# Designing a minibinder against Brenneria FliT

The target is the flagellar protein FliT from Brenneria, or possibly one domain of it. Its binding site is a largely helical surface, mixing hydrophobic and charged side chains, that faces two helices of an 84-residue minibinder.

Target sequence: MNASQSILELYKQSLVLSNECLLLAKKAEWDKLIDFSHRYITTVEKLSQLSLSENIQLPSDARQKIKIMLQQILNNEVEIKQLLQARMSELKGLINVTSQQHSVNATYNKFSDKKSFLAGKVNADD

Starting binder: MFFFRRRRRREEEEEEEEELLDLLIEQAKLNVIFYDFIYRLGLLKRARRREDDDDDDEAEEERGRLYRRAKRAKRRLKILERMR

Here is the predicted structure of the unmutated complex.
Amino acid sequence: MNASQSILELYKQSLVLSNECLLLAKKAEWDKLIDFSHRYITTVEKLSQLSLSENIQLPSDARQKIKIMLQQILNNEVEIKQLLQARMSELKGLINVTSQQHSVNATYNKFSDKKSFLAGKVNADD
Amino acid sequence: MFFFRRRRRREEEEEEEEELLDLLIEQAKLNVIFYDFIYRLGLLKRARRREDDDDDDEAEEERGRLYRRAKRAKRRLKILERMR
């Protein structure tokens, strides 16, 4: 398999995996999405290791196929983003309802930025 | 006529390359956002549970890797934006 074909197969794999992520998000199967996303992320990281020059130096027909696949991946990712934003808003609302009786919301906002939950606060205290 | 056709072909190749760069930049932006959401979803799942301490250690390690992946994705985005 030549370099052009290997890159095309990687984009094809990325497109398939992005479709699967979108399907899981549409079904609201969030635990499955979290677990499955690692396959997608691994593939995206392989693609991101390609320099721009490696992408541009491909034959014109390969670049066109990549452009088409990349546009489809982007469309999937935009929709996934919208679904994830809605899910995060839903969860924030659920946490806010709980925290009206406890100080969980303040702890969550502080914790979610960059820290391990295990080192910090346990919301189940309440 | 032939000169006109060849010049148009070169202009089309330059437009294709610029469009590809724009698409790669947009993908990098969305990847950063996606990694961040997956990271945050993992945190919220854990915040609702306290029974599975053994599994929590493995999940925390995976979230740490995801955080570092998100940081690498941000660096990649900056590199791509400088090429524009």

All structures and outcomes here are computed predictions, untested by experiment. Each candidate makes replacements in the current lead, initially the starting binder, and is compared with it.

## The edges of the interface

How would binding shift if the binder took on E62S?

Result: It is not predicted to shift. Binder Glu62, on the second helix, hydrogen-bonds to target His38, which the shorter serine only grazes. That bond appears dispensable.

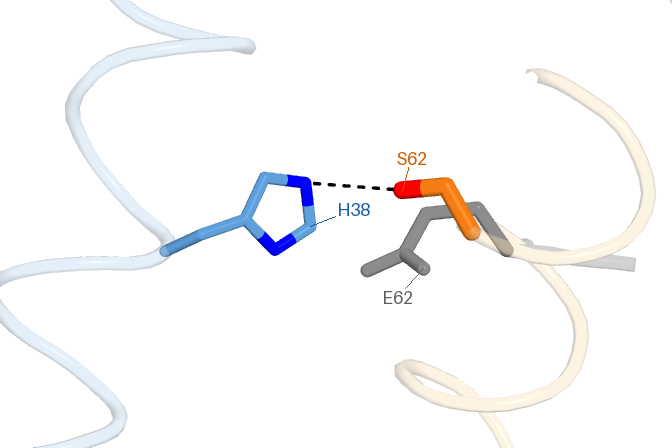
E62S near target His38, with the old side chain gray, the new one orange and target residues blue. Only one of the repeated predictions is pictured each time, with dashes for its possible hydrogen bonds; the text follows the consensus of the predictions, so the two can differ.

Is A47L/E60D a stronger binder, a weaker binder, or no change?

Result: No predicted change. Neither binder position, one on each helix, keeps steady contact with the target before or after. New contacts elsewhere, including binder Lys74 against target Phe117, bring no evident benefit.

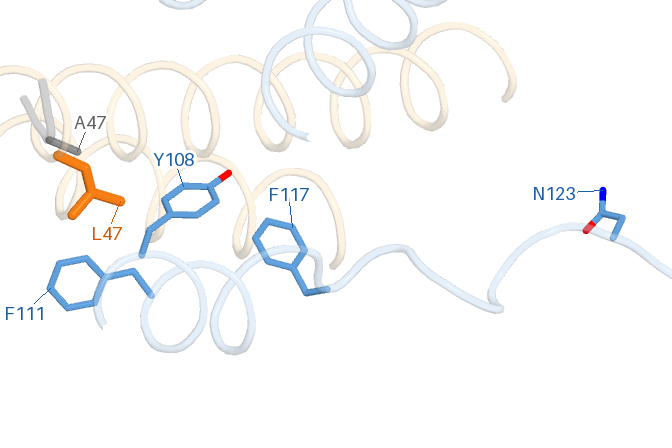
A47L with target Tyr108, Phe111 and Phe117.

Does binding get worse or better with E17K/L21M?

Result: Worse, the prediction says. On the binder's first helix, Met21 rests on target Leu52 as leucine did. Lys17 keeps glutamate's contact with target Ile56 but brings a positive charge close to target Arg63. Repulsion may contribute, though neither replacement is tested alone.

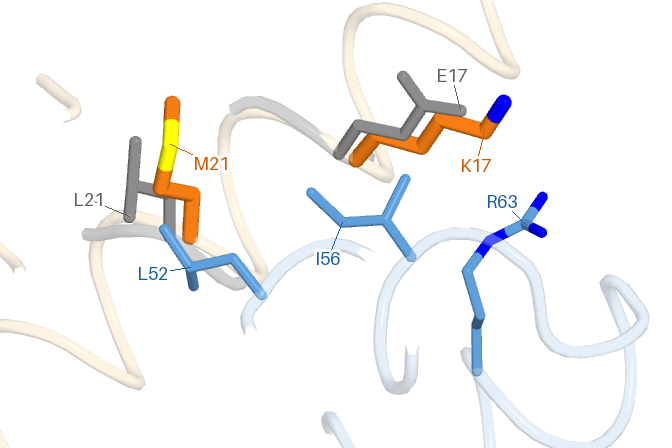
E17K/L21M with target Leu52, Ile56 and Arg63.

What would R46Q do to binding?

Result: It is expected to stay about the same. Neither arginine nor glutamine at this first-helix position holds a target contact, so removing the charge disturbs little.

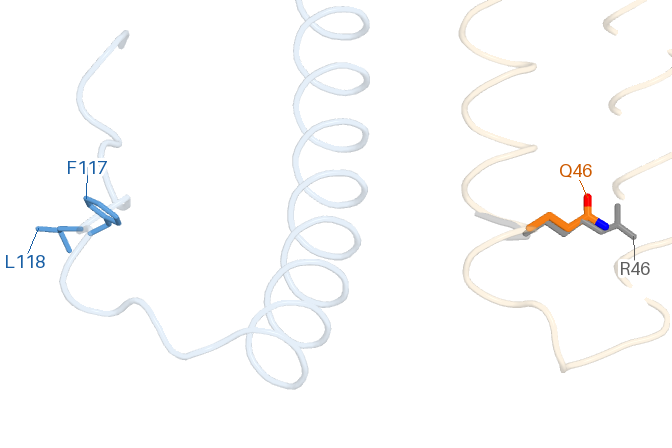
R46Q with target Phe117 and Leu118.

Where does E16Q belong: stronger, weaker or unchanged?

Result: Unchanged in the prediction. Binder Glu16 forms a salt bridge with target Arg63 and a hydrogen bond with target Gln64. Neutral glutamine instead hydrogen-bonds to the target's Ser60 and Arg63, apparently an even trade.

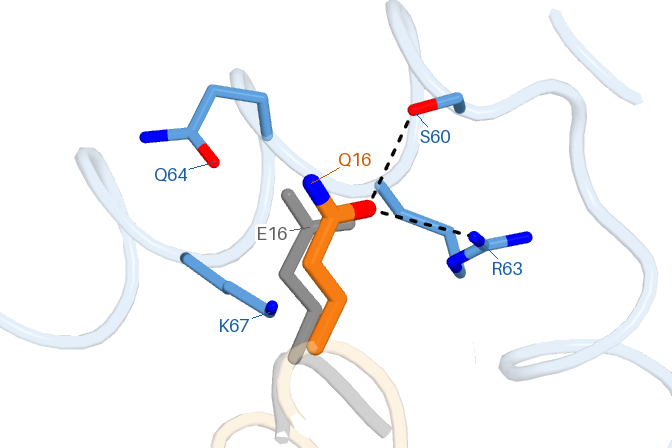
E16Q with target Ser60, Arg63 and Gln64.

## The middle of the first helix

Is binding better or worse with F37M?

Result: Neither, by prediction. Binder Phe37 lies against target Leu84, Gln85 and Met88. Flexible methionine covers these and reaches target Lys81, while some neighboring packing is lost. The aromatic ring seems unnecessary.

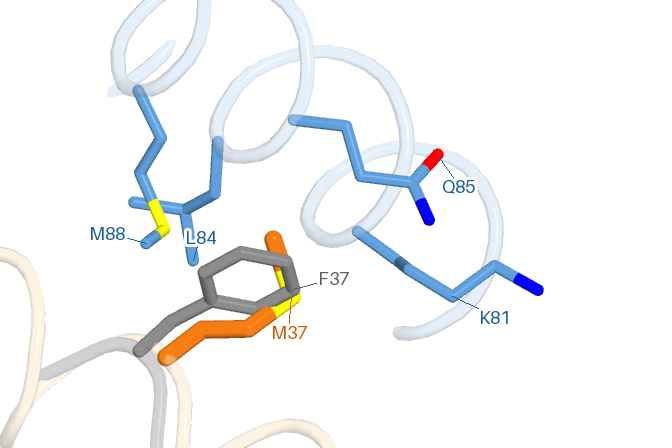
F37M with target Lys81, Leu84, Gln85 and Met88.

How would binding respond to F37D?

Result: It is predicted to strengthen. Binder Asp37 still touches target Leu84 and Met88, and it hydrogen-bonds to target Gln85, which neither phenylalanine nor methionine does. Pairing with that polar amide may explain the gain. Binder Ile38 also comes to rest on target Leu84. F37D is carried forward in the current lead.

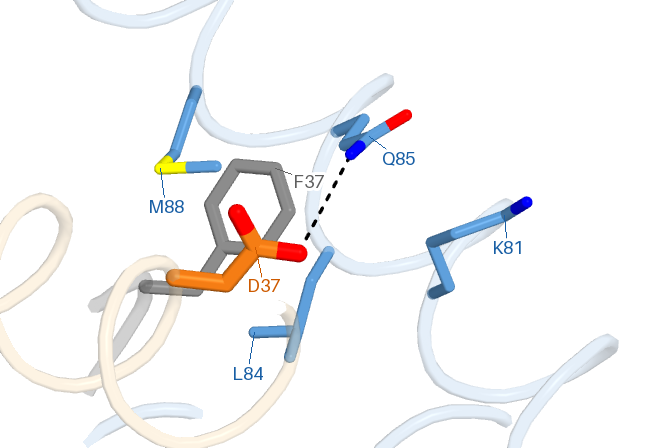
F37D with target Leu84, Gln85 and Met88.

Would you class I38F/M83Y as stronger, weaker or no change?

Result: Much weaker in the prediction. Binder Ile38 fits against target Leu33, Ser37 and Leu84. With phenylalanine there, both it and binder Phe34 lose Leu84. On the second helix, Tyr83 gives up methionine's contact with target Leu52. Either loss of hydrophobic packing could matter.

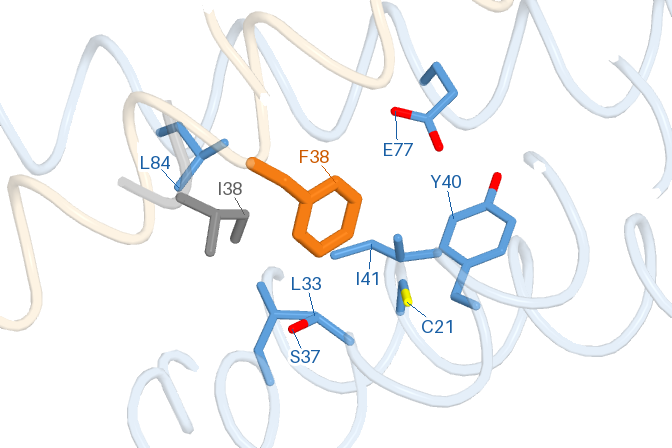
I38F with target Leu33, Ser37 and Leu84.

Does L30Q/I38F make binding worse or better?

Result: Far worse, as modelled. Binder Leu30 touches target Leu74, Glu77 and Val78, of which glutamine keeps only Leu74. Binder Phe38 retains isoleucine's partners and adds target Ile41, but binder Phe34 loses target Ser37 and Leu84. The added ring may crowd its neighbor, although this pair cannot settle which replacement is responsible.

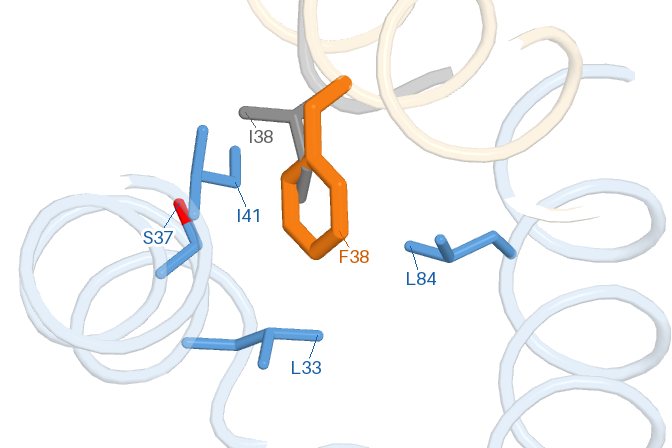
I38F with target Leu33, Ser37, Ile41 and Leu84.

## The flanks and the loop

How would binding shift with E17S/E62D?

Result: No real shift is expected. Both binder side chains get shorter, so position 17 lets go of target Ile56 and position 62 of target His38. Neither contact seems to carry much weight.

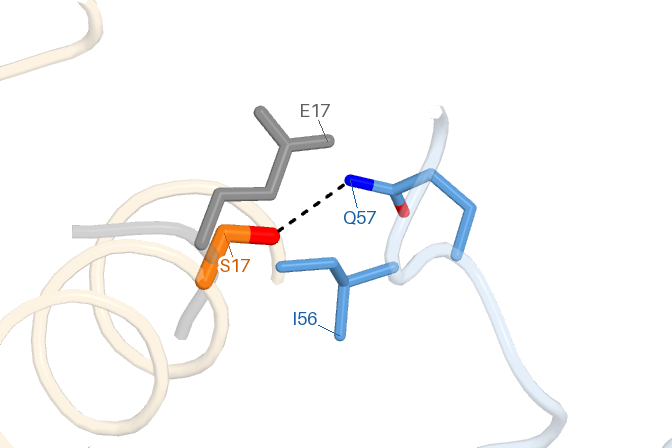
E17S with target Ile56 and Gln57.

Is E51Q stronger, weaker or unchanged?

Result: Unchanged, by prediction. Binder position 51 lies in the loop between the helices, without steady target contact as either acid or amide.

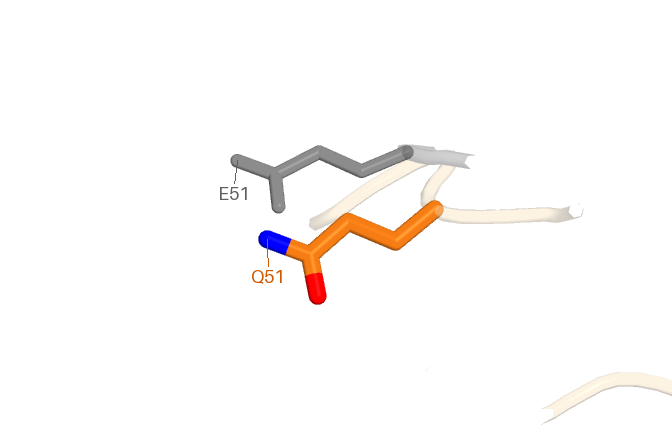
E51Q, with no target residue close enough to be drawn.

Does binding improve or suffer with L24H?

Result: Neither is predicted. Binder His24 keeps leucine's packing against target Leu70 and adds a hydrogen bond to target Tyr11. That bond may merely repay the cost of putting a polar ring against a hydrophobic surface.

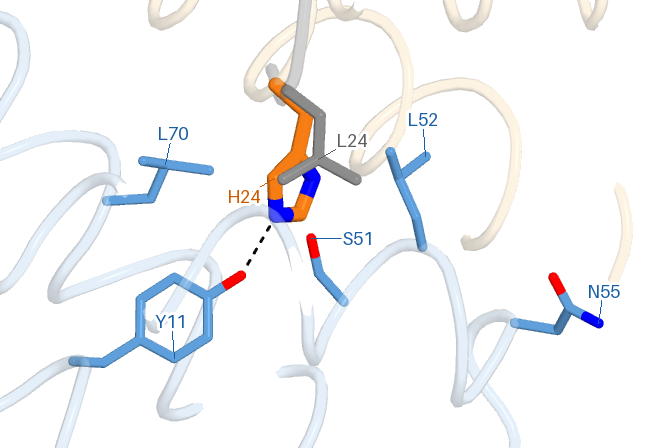
L24H with target Tyr11 and Leu70.

What would happen to binding with E17R?

Result: It is predicted to hold steady. Binder Arg17 leans on target Ile56 as glutamate did, without the close approach to target Arg63 seen with lysine. Positive charge at position 17 is therefore not enough to explain the E17K/L21M outcome.

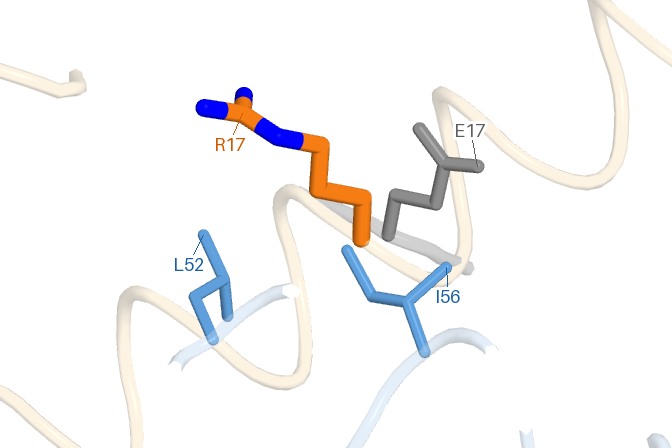
E17R with target Leu52 and Ile56.

## The central patch and its neighbors

Which describes F34A: stronger binder, weaker binder or no change?

Result: A much weaker binder in the prediction. Binder Phe34 nestles among target Ser37, Tyr40, Ile41, Ile80 and Leu84. Alanine scarcely reaches this surface, and the binder shifts position, with its Leu24 and Gln27 leaving target Leu70. The large ring appears to anchor the helix.

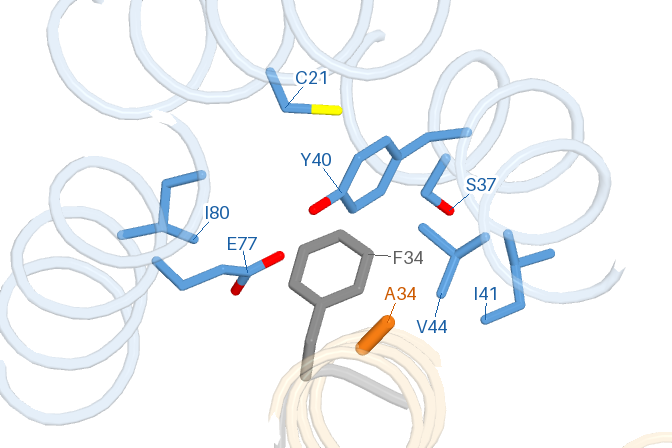
F34A with target Ser37, Tyr40, Ile41 and Ile80.

Is binding worse or better with L30I/E62Q?

Result: Neither, as computed. Binder Ile30 keeps target Leu74 and Glu77 but loses Val78, while binder Gln62 preserves the hydrogen bond to target His38. These conservative replacements seem to leave the essentials intact.

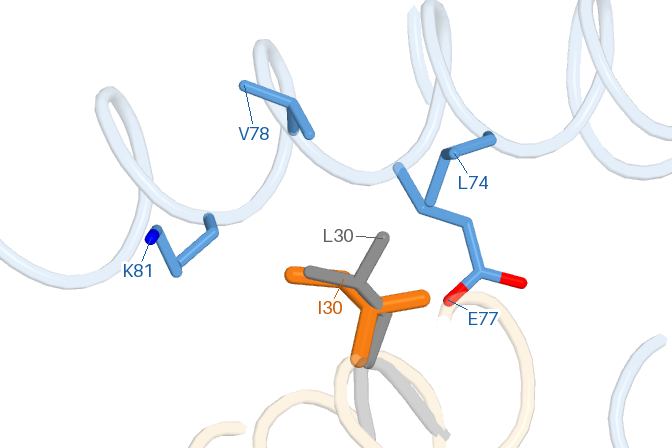
L30I with target Leu74, Glu77 and Val78.

How would binding shift if the binder took on L30Q/R69N?

Result: It is expected to strengthen. This time binder Gln30 keeps all of leucine's partners: target Leu74, Glu77 and Val78. On the second helix, Asn69 gives up arginine's salt bridge to target Glu45, stays against target Ile41 and hydrogen-bonds to target His38. Binder Gln27 also gains a hydrogen bond to target Glu77 and packing against target Ile73.

Neutral amides can both donate and accept hydrogen bonds, which may suit these partly polar surfaces. Neither replacement can be credited alone, particularly as L30Q fared poorly alongside I38F. Both join F37D in the current lead.

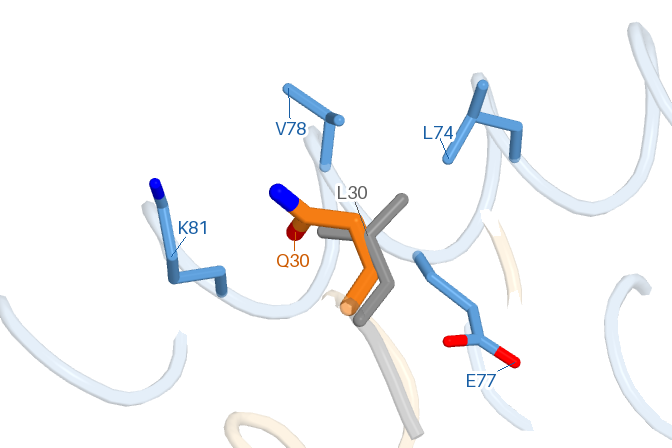
L30Q with target Leu74, Glu77 and Val78.

Does N31S/A47E count as stronger, weaker or no change?

Result: No predicted change. Binder Ser31 keeps a hydrogen bond to target Glu77, though asparagine's backbone bond is lost. Binder Glu47 reaches target Ile95, which alanine only brushed. These small differences may offset each other.

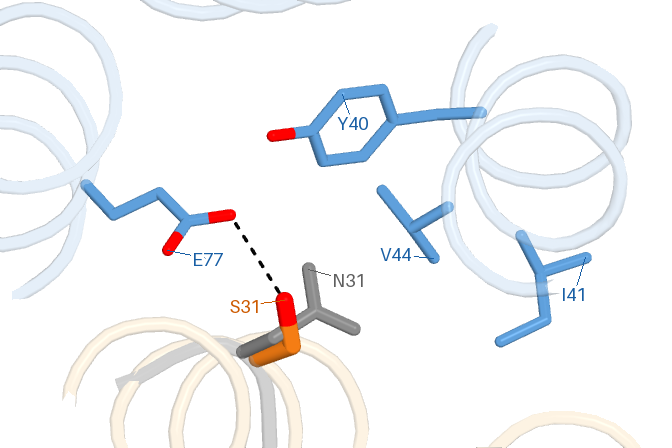
N31S with target Tyr40, Ile41 and Glu77.

Does binding get better or worse with I33G?

Result: Far worse, the prediction says. Binder Ile33 rests against target Lys81, and glycine all but loses that contact. The binder shifts, and its Gln27 leaves target Ile73 and Glu77. Glycine also destabilizes helices, so both lost packing and a looser backbone beside binder Phe34 may contribute.

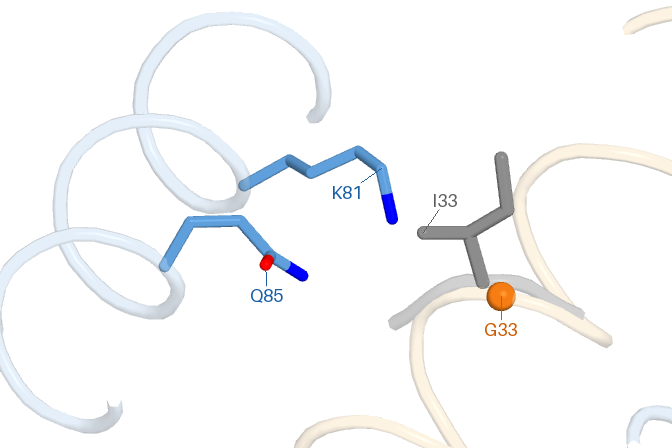
I33G with target Lys81 and Gln85.

What would I38F alone do to binding?

Result: It is predicted to weaken. Binder Phe38 keeps isoleucine's contacts with target Leu33, Ile34 and Leu84 and adds Ser37. However, binder Asn31 loses its hydrogen bonds to target Glu77, and binder Gln27 leaves target Ile73. Every candidate containing I38F falls behind, suggesting that the ring is too bulky to fit without disturbing nearby contacts.

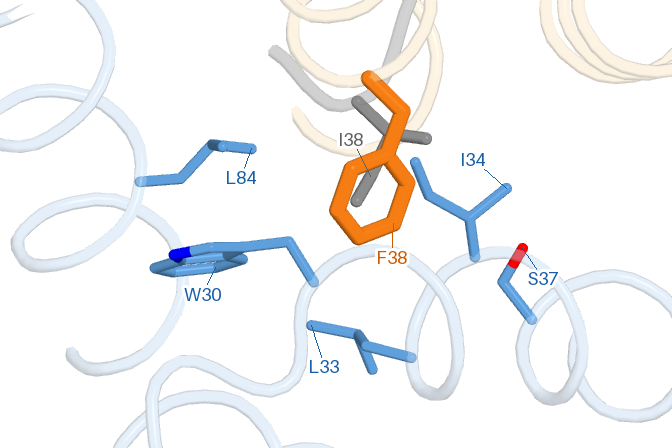
I38F with target Leu33, Ile34, Ser37 and Leu84.

## What FliT wants from a binder

The best design carries L30Q/F37D/R69N. Its interface is confidently modelled, and it is predicted to bind far better than the starting binder.

Its sequence: MFFFRRRRRREEEEEEEEELLDLLIEQAKQNVIFYDDIYRLGLLKRARRREDDDDDDEAEEERGRLYRNAKRAKRRLKILERMR

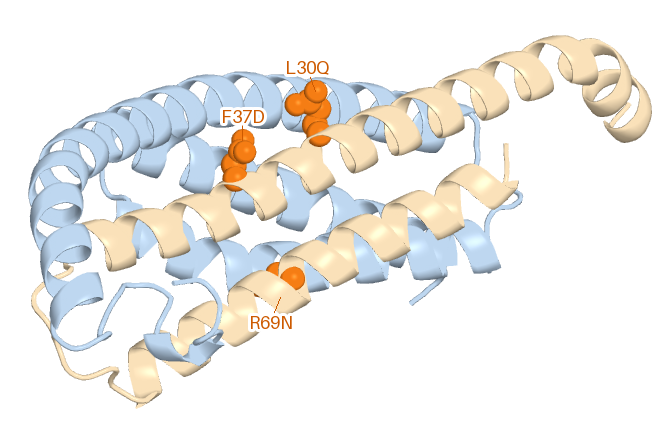
The whole final complex, with the target pale blue, the binder pale orange and side chains that differ from the start as orange spheres.

The predictions favor a hydrophobic center on the binder's first helix. Keep a large ring at position 34 against target Tyr40, Ile80 and Leu84, a substantial aliphatic side chain at 33 against target Lys81, and compact isoleucine at 38 against target Leu33 and Ile34.

Around that center, they favor polar side chains with partners. Binder Asp37 pairs with target Gln85. Binder Gln30 and Asn69, supported only as a pair, accompany hydrogen bonds to target Glu77 and His38. Binder positions 16, 46, 47, 51, 60 and 62 tolerate the replacements tried, as do 24 and 31, while 17 accepts serine or arginine.

The predictions argue against stripping the side chain from binder position 33 or 34, enlarging 38 to phenylalanine, and combining E17K with L21M.